# Nanobody variants against the endoribonuclease MazF

Target, MazF from Bacillota: MMRRGDVYLADLSPVQGSEQGGIRPVVIIQNDTGNKYSPTVIVAAITGRINKAKIPTHVEIEKSKYKLDKDSVILLEQIRTLDKNRLKEKLTYLSDKKMKEVNNAIDISLGLHTIRSHKA

Starting nanobody, numbered sequentially along its chain: EVKLVESGGGLVQPGGSLRLSCAASGFSILGAEMGWYRQTPGKQRDLVADIDDFGYTGYGDSVKGRFTISRDNTKNTVYLQMNSLKPEDTAVYYCAAYRWGIIDKDYWGQGTQVTVSS

Predicted complex (target, then binder):
Amino acid sequence: MMRRGDVYLADLSPVQGSEQGGIRPVVIIQNDTGNKYSPTVIVAAITGRINKAKIPTHVEIEKSKYKLDKDSVILLEQIRTLDKNRLKEKLTYLSDKKMKEVNNAIDISLGLHTIRSHKA
Amino acid sequence: EVKLVESGGGLVQPGGSLRLSCAASGFSILGAEMGWYRQTPGKQRDLVADIDDFGYTGYGDSVKGRFTISRDNTKNTVYLQMNSLKPEDTAVYYCAAYRWGIIDKDYWGQGTQVTVSS
């Protein structure tokens, strides 16, 4: 059963009749109730480049720690809802520590940060 | 049949510029991560620049600020604009494509020689 923080290969390309086109890793960011009962899943795209300019919605992941083919970046500004049939194979899963970084990047990407309140 | 063909290499003076092209055939670069690598004899192949299908770019430290990678999806082509060239940029430059998938494959071009010499 898929869980929040799992990394899958997914077909994100437009349908072109190709069996091999447009596949890339994604991380599941949907809550586990939705992961269990919904026909769809909410994911963030992963790209294989690490030398990009750093921005707050990007979370870096090291290949050696997660058994990926290359050092990668989770793009929390590239969020999509996918039919679960677009998920192919599970590659890995992220640690709780990494998912805290992901959660913070999601808050930034979706504008869920409020003005940081002072404890008044 | 997947093929990457580099062009644009040659001899250039220090401080000069070159623009490399990598034409892809047999697949669309839409959905591919594209890159330029270079190699000198006796050394490992080094990443020069890469670009993903979202348009995010990365550069090796030695070329940052001087080189620019770009892609033209309508021409199925990737470019490397090389400015302020130095003798240490002399190398064979390779275009590479990486596609995530059930059968992961790294595709490489034949390479094009760039020589920076006075």

All structures and outcomes here come from comparing computer predictions, not from measurements.

Round 1. Q: The binder's D50 grazes target R49, and its W100, in CDR3, rests against target R24, P25 and K70. What do D50->W and W100->S do?
A: The variant is predicted to bind far worse than the start, which remains the baseline. It has no reliable placement on MazF. Losing the broad tryptophan ring at 100 is a plausible cause, but so is adding bulk at 50.

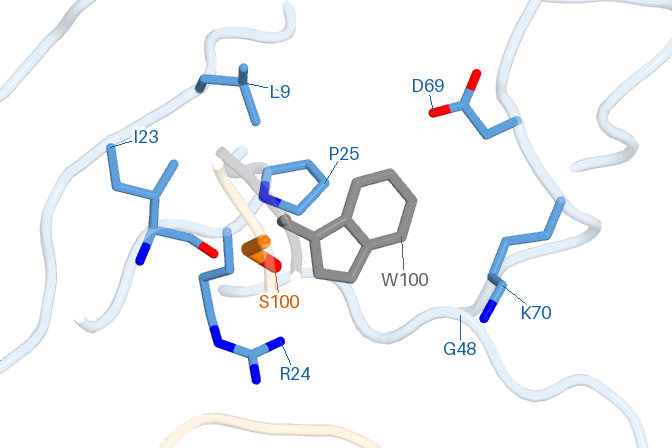
W100->S overlaid on the baseline pose near target R24, P25 and K70, with the old side chain gray, the new one orange and target residues blue. These views use one predicted model apiece and draw its polar contacts as dashes; a bond that most other predictions lack is treated as absent in the text.

Round 2. Q: Binder G31 brushes target R24, while binder Y56 lies against target H58 and L75 and hydrogen-bonds to E77. How do G31->L and Y56->F fare?
A: Predicted binding is far worse, with no dependable pose. Leucine adds bulk and phenylalanine lacks the hydroxyl, but their effects cannot be separated.

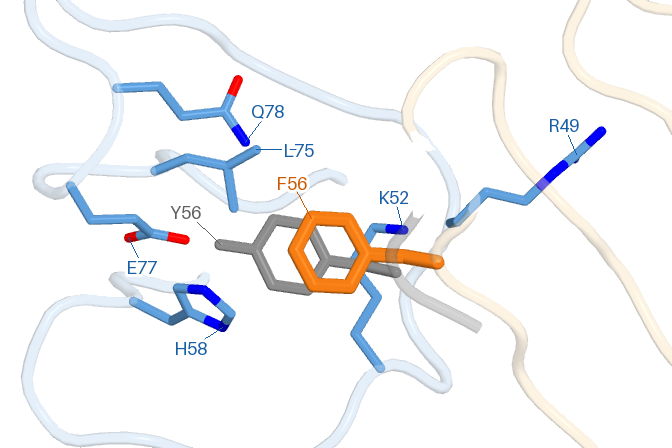
Y56->F beside target H58, L75 and E77.

Round 3. Q: What if Y56->I replaces that same ring by target H58, L75 and E77, and G101->Y enlarges a glycine that just reaches target L9?
A: This pair is predicted to bind much worse. Its docking is too uncertain for contacts to explain why.

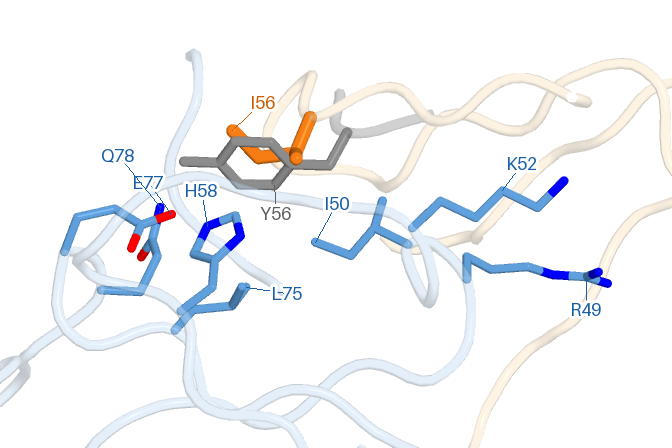
Y56->I near target H58, L75 and E77.

Round 4. Q: Binder D104, in CDR3, makes no lasting contact with the target. Does D104->S matter?
A: It is predicted to bind better and becomes the baseline. S104 sits against target D69 and hydrogen-bonds to it, so the likely gain is a neutral hydroxyl replacing a charge that D69 repels. Elsewhere, the backbone of binder G31 gains a hydrogen bond to target R24, while binder E33 loses its salt bridge to target K70 and binder D52 its hydrogen bond to target T47.

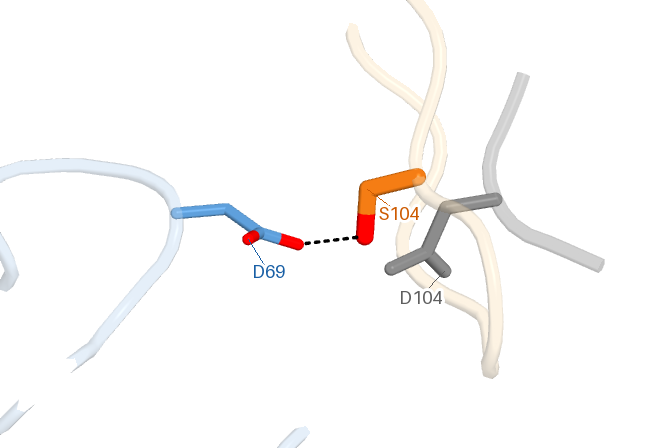
D104->S next to target D69.

Round 5. Q: Binder G31 now bonds to target R24, and binder Y56 meets target K52, I55, H58 and E77. What do G31->L and Y56->F do in this setting?
A: Again the pair is predicted to bind far worse and finds no convincing pose. Serine at 104 does not rescue it.

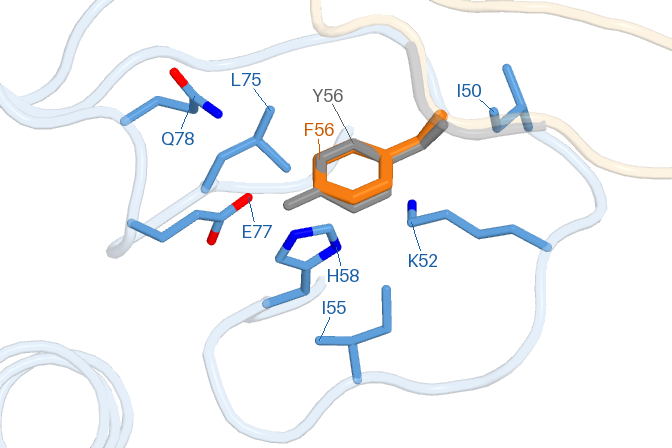
Y56->F overlaid on the baseline pose among target K52, I55, H58 and E77.

Round 6. Q: Binder E33, in CDR1, forms a salt bridge with target R24 and a hydrogen bond to the backbone of target G48. What follows from E33->L, together with Y56->D at the tyrosine bonded to target E77?
A: Binding is predicted to be far worse, and no trustworthy pose emerges. Leucine cannot make the glutamate's polar bonds, and aspartate may repel target E77, so either mutation could be responsible.

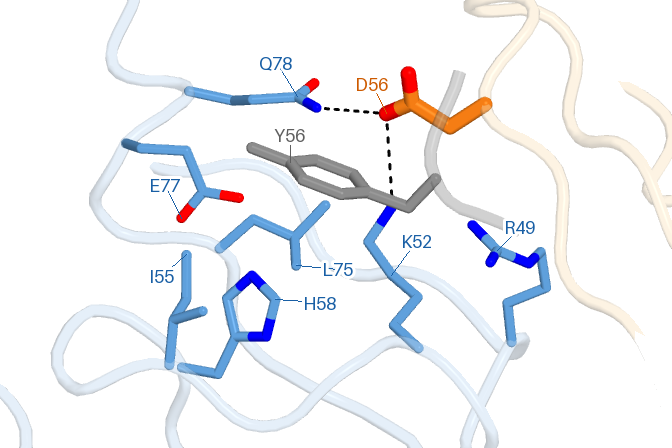
Y56->D near target K52, H58 and E77.

Round 7. Q: Binder G31 bonds through its backbone to target R24, Y56 lies along target K52, I55, H58 and E77, and Y98 leans on target K70. How do G31->Y, Y56->N and Y98->F compare with the baseline?
A: The trio is predicted to bind better and is carried forward. Y31 covers target S13, G21 and G22, N56 keeps only target K52, and F98 stays on target K70. The bonds from binder E33 to target K70 and binder D52 to target T47 return. A flat ring may suit the exposed backbone of those loop glycines, though no single mutation can take the credit.

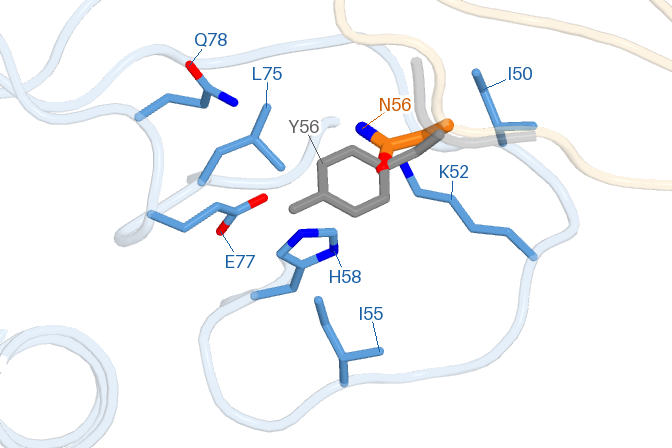
Y56->N with target K52, I55, H58 and E77.

Round 8. Q: In the binder's CDR3, I102 skims target L9 and E89, and D106 has no stable partner on MazF. What comes of I102->L and D106->T?
A: Predicted binding is better, and both mutations join the baseline. L102 settles against target L9 and E89, while T106 stays out of steady contact. Leucine branches farther from the backbone and may fit these strand residues more closely, although removing the charge at 106 could also help.

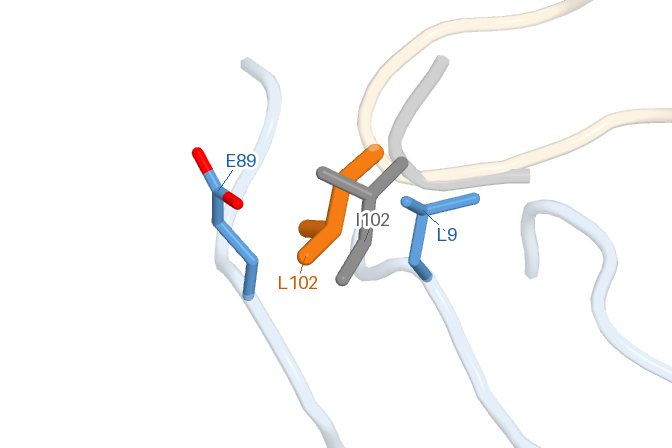
I102->L beside target L9 and E89.

Round 9. Q: Binder D52 hydrogen-bonds to target T47, G58 grazes target I50 and N51, and R99 brushes target E19, Q20 and G21. What is the effect of D52->N, G58->A and R99->K?
A: The variant is predicted to bind far worse. N52 loses the hydrogen bond, A58 presses on target I50 and N51, and K99 makes no steady contact. Binder Y31 also leaves target S13, and binder F54 leaves target A45. The lost bond alone may not explain so large a drop, and the added methyl could be nudging CDR2 aside.

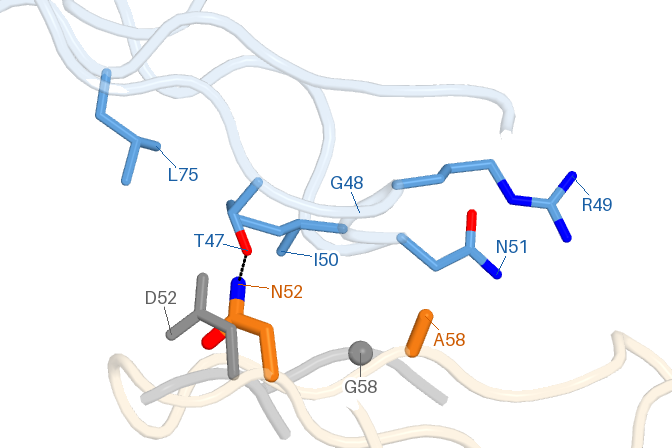
D52->N and G58->A near target T47, G48, I50 and N51.

Round 10. Q: Binder S28 just reaches target Q20, Y31 covers target S13 and Q20 to G22, and F54 nestles among target R24, A45, L75 and Q78. What about S28->R, Y31->R and F54->Y?
A: Much worse binding is predicted, with no reliable pose. Possible causes include losing the ring at 31 and pushing a hydroxyl toward the nonpolar target A45 and L75.

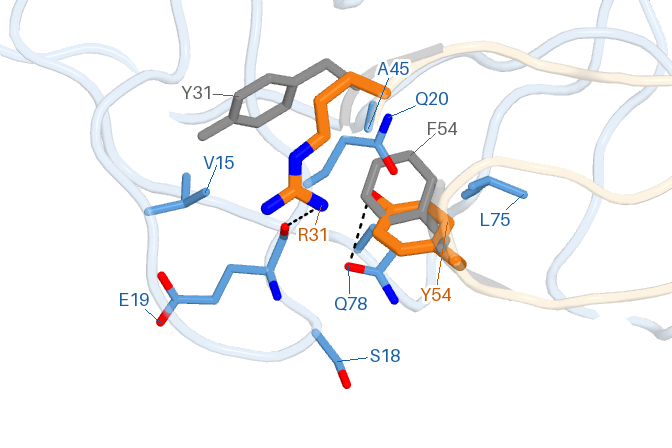
F54->Y and Y31->R with target Q20, A45, L75 and Q78.

Round 11. Q: Binder D50 rests on target I50, D52 bonds to target T47, and R99 skims target E19 to G21. How do D50->Y, D52->S and R99->S do?
A: They are predicted to bind far worse. The placement is too uncertain to show which mutation is at fault.

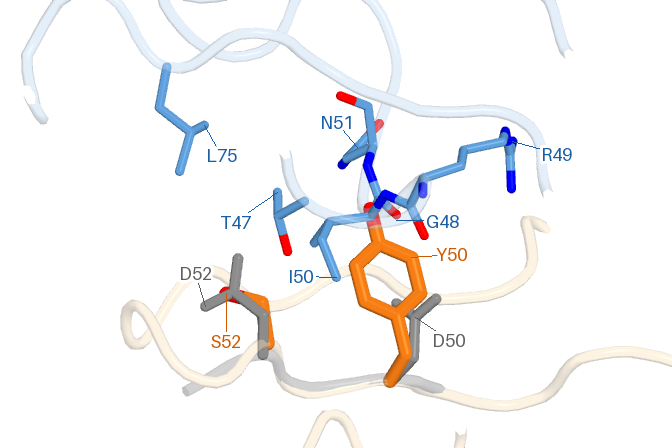
D50->Y and D52->S overlaid on the baseline pose near target T47, R49 and I50.

Round 12. Q: Binder D53 forms a salt bridge with target R24, and G101 lightly meets target L9, I23 and D69. What happens with D53->E and G101->V?
A: The prediction is for far worse binding. E53 keeps the salt bridge and V101 only grazes target L9, but binder L102 loses its hold on L9. Charge is unchanged, so shape is the likelier problem, whether from the longer acid or from valine restricting the CDR3 backbone.

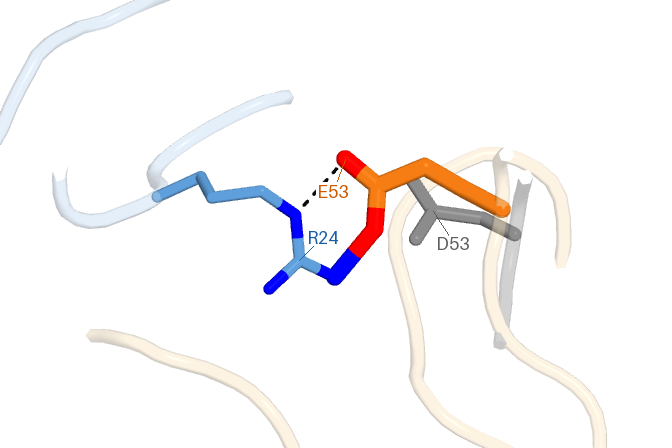
D53->E beside target R24.

Round 13. Q: Binder E33 pairs with target R24 and K70 and hydrogen-bonds to target T47 and the G48 backbone. What does E33->D do by itself?
A: It is predicted to bind worse. D33 keeps the hydrogen bonds and the bridge to K70 but loses R24. Being one methylene shorter, it probably cannot span both positive charges.

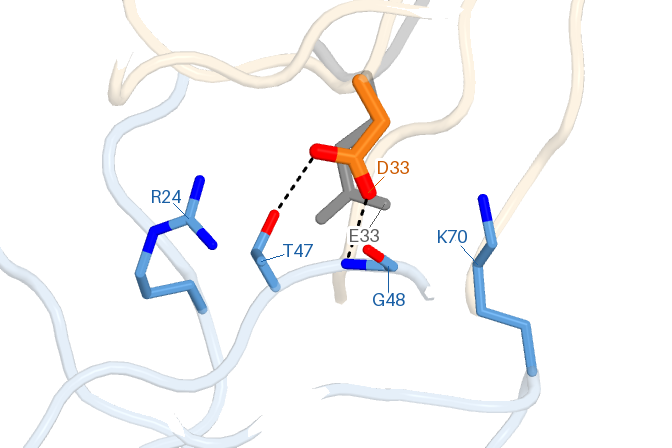
E33->D among target R24, T47, G48 and K70.

Round 14. Q: Binder Y31 lies over target S13 and Q20 to G22, and binder D50 touches target I50. How does the design respond to Y31->F and D50->R?
A: It is predicted to bind much worse and has no dependable pose. Arginine may crowd the site or repel target R49, though the missing hydroxyl at 31 could matter too.

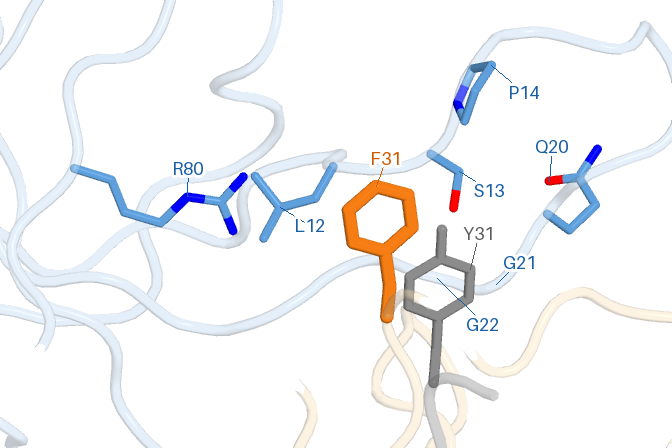
Y31->F near target S13, Q20, G21 and G22.

Round 15. Q: What if D50->Q is the only mutation, at that same contact with target I50?
A: Predicted binding is about the same, so the baseline keeps D50. Q50 still meets I50 and adds a hydrogen bond to the backbone of target N51, while binder D52 loses touch with target T47. Gain and loss may cancel.

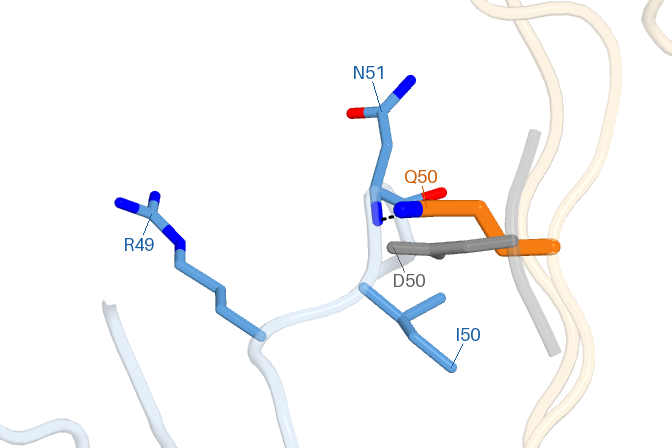
D50->Q with target R49, I50 and N51.

Round 16. Q: Binder Y59, in CDR2, has no persistent contact with MazF. Does Y59->L matter?
A: Predicted binding is essentially unchanged, and the mutation is not kept. The L59 backbone hydrogen-bonds to target N51, perhaps offsetting the loss of the bond from binder D52 to target T47.

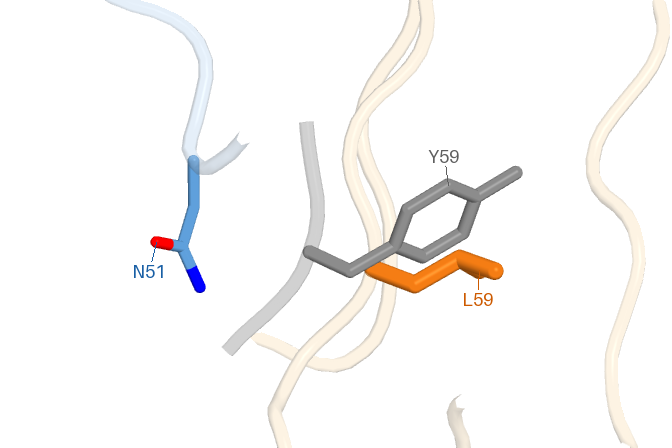
Y59->L beside target N51.

Round 17. Q: Binder Y31 covers target S13 and Q20 to G22, T57 brushes target I50 and N51, and W100 spans target R24, P25, D69 and K70. What results from Y31->Q, T57->V and W100->Y?
A: The variant is predicted to bind far worse, and its pose shifts. Q31 only grazes target S18 and G21, V57 has no steady contact, and Y100 meets target I23, R24 and P25 but no longer D69 or K70. Binder L102 also slips off target L9. The smaller side chains at 31 and 100 may together cover too little surface to hold the pose.

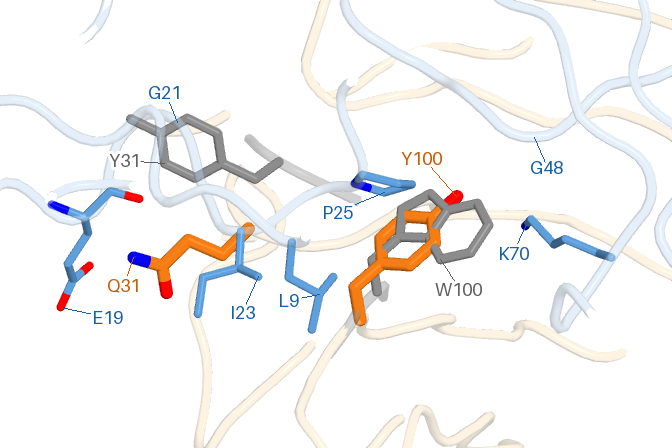
W100->Y and Y31->Q near target G21, I23, P25 and K70.

The best design is the baseline from round 8, which is predicted to bind far better than the start. It carries G31->Y, Y56->N, Y98->F, I102->L, D104->S and D106->T.

Final sequence: EVKLVESGGGLVQPGGSLRLSCAASGFSILYAEMGWYRQTPGKQRDLVADIDDFGNTGYGDSVKGRFTISRDNTKNTVYLQMNSLKPEDTAVYYCAAFRWGLISKTYWGQGTQVTVSS

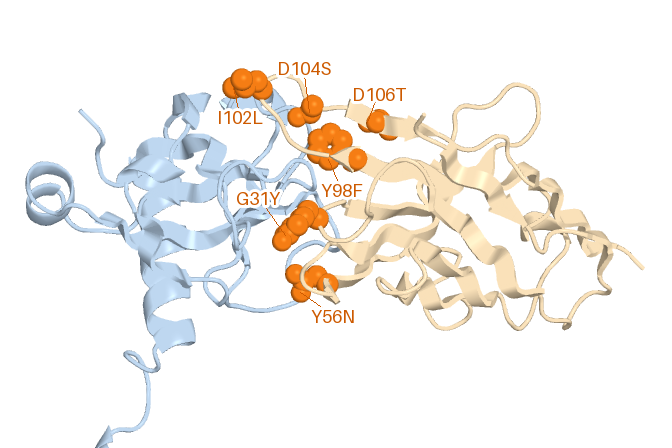
The final complex, with MazF pale blue, the binder pale orange and side chains that differ from the start as orange spheres.

The predictions favor a binder that surrounds target R24 and K70 with acids and aromatic rings. Binder position 33 does better with glutamate, which reaches both charges, than with aspartate, and binder D53 adds a further bridge to R24. Binder F54, F98 and W100 supply the rings, while D52 bonds to target T47.

Around this core, the favored design has tyrosine at binder position 31 against target G21 and G22, leucine at 102 against target L9 and E89, and a small neutral hydrogen-bond donor at 104 facing target D69. Of these, only serine at 104 is tested alone. Binder position 50 tolerates glutamine, 59 tolerates leucine, and 56 can do without a ring, at least alongside Y31 and F98.

The predictions argue against a shorter acid at binder position 33 or an aspartate at 104. Less certainly, since these mutations come in groups, they also disfavor shrinking binder W100, enlarging G58 or G101, and placing an aromatic residue or arginine at 50.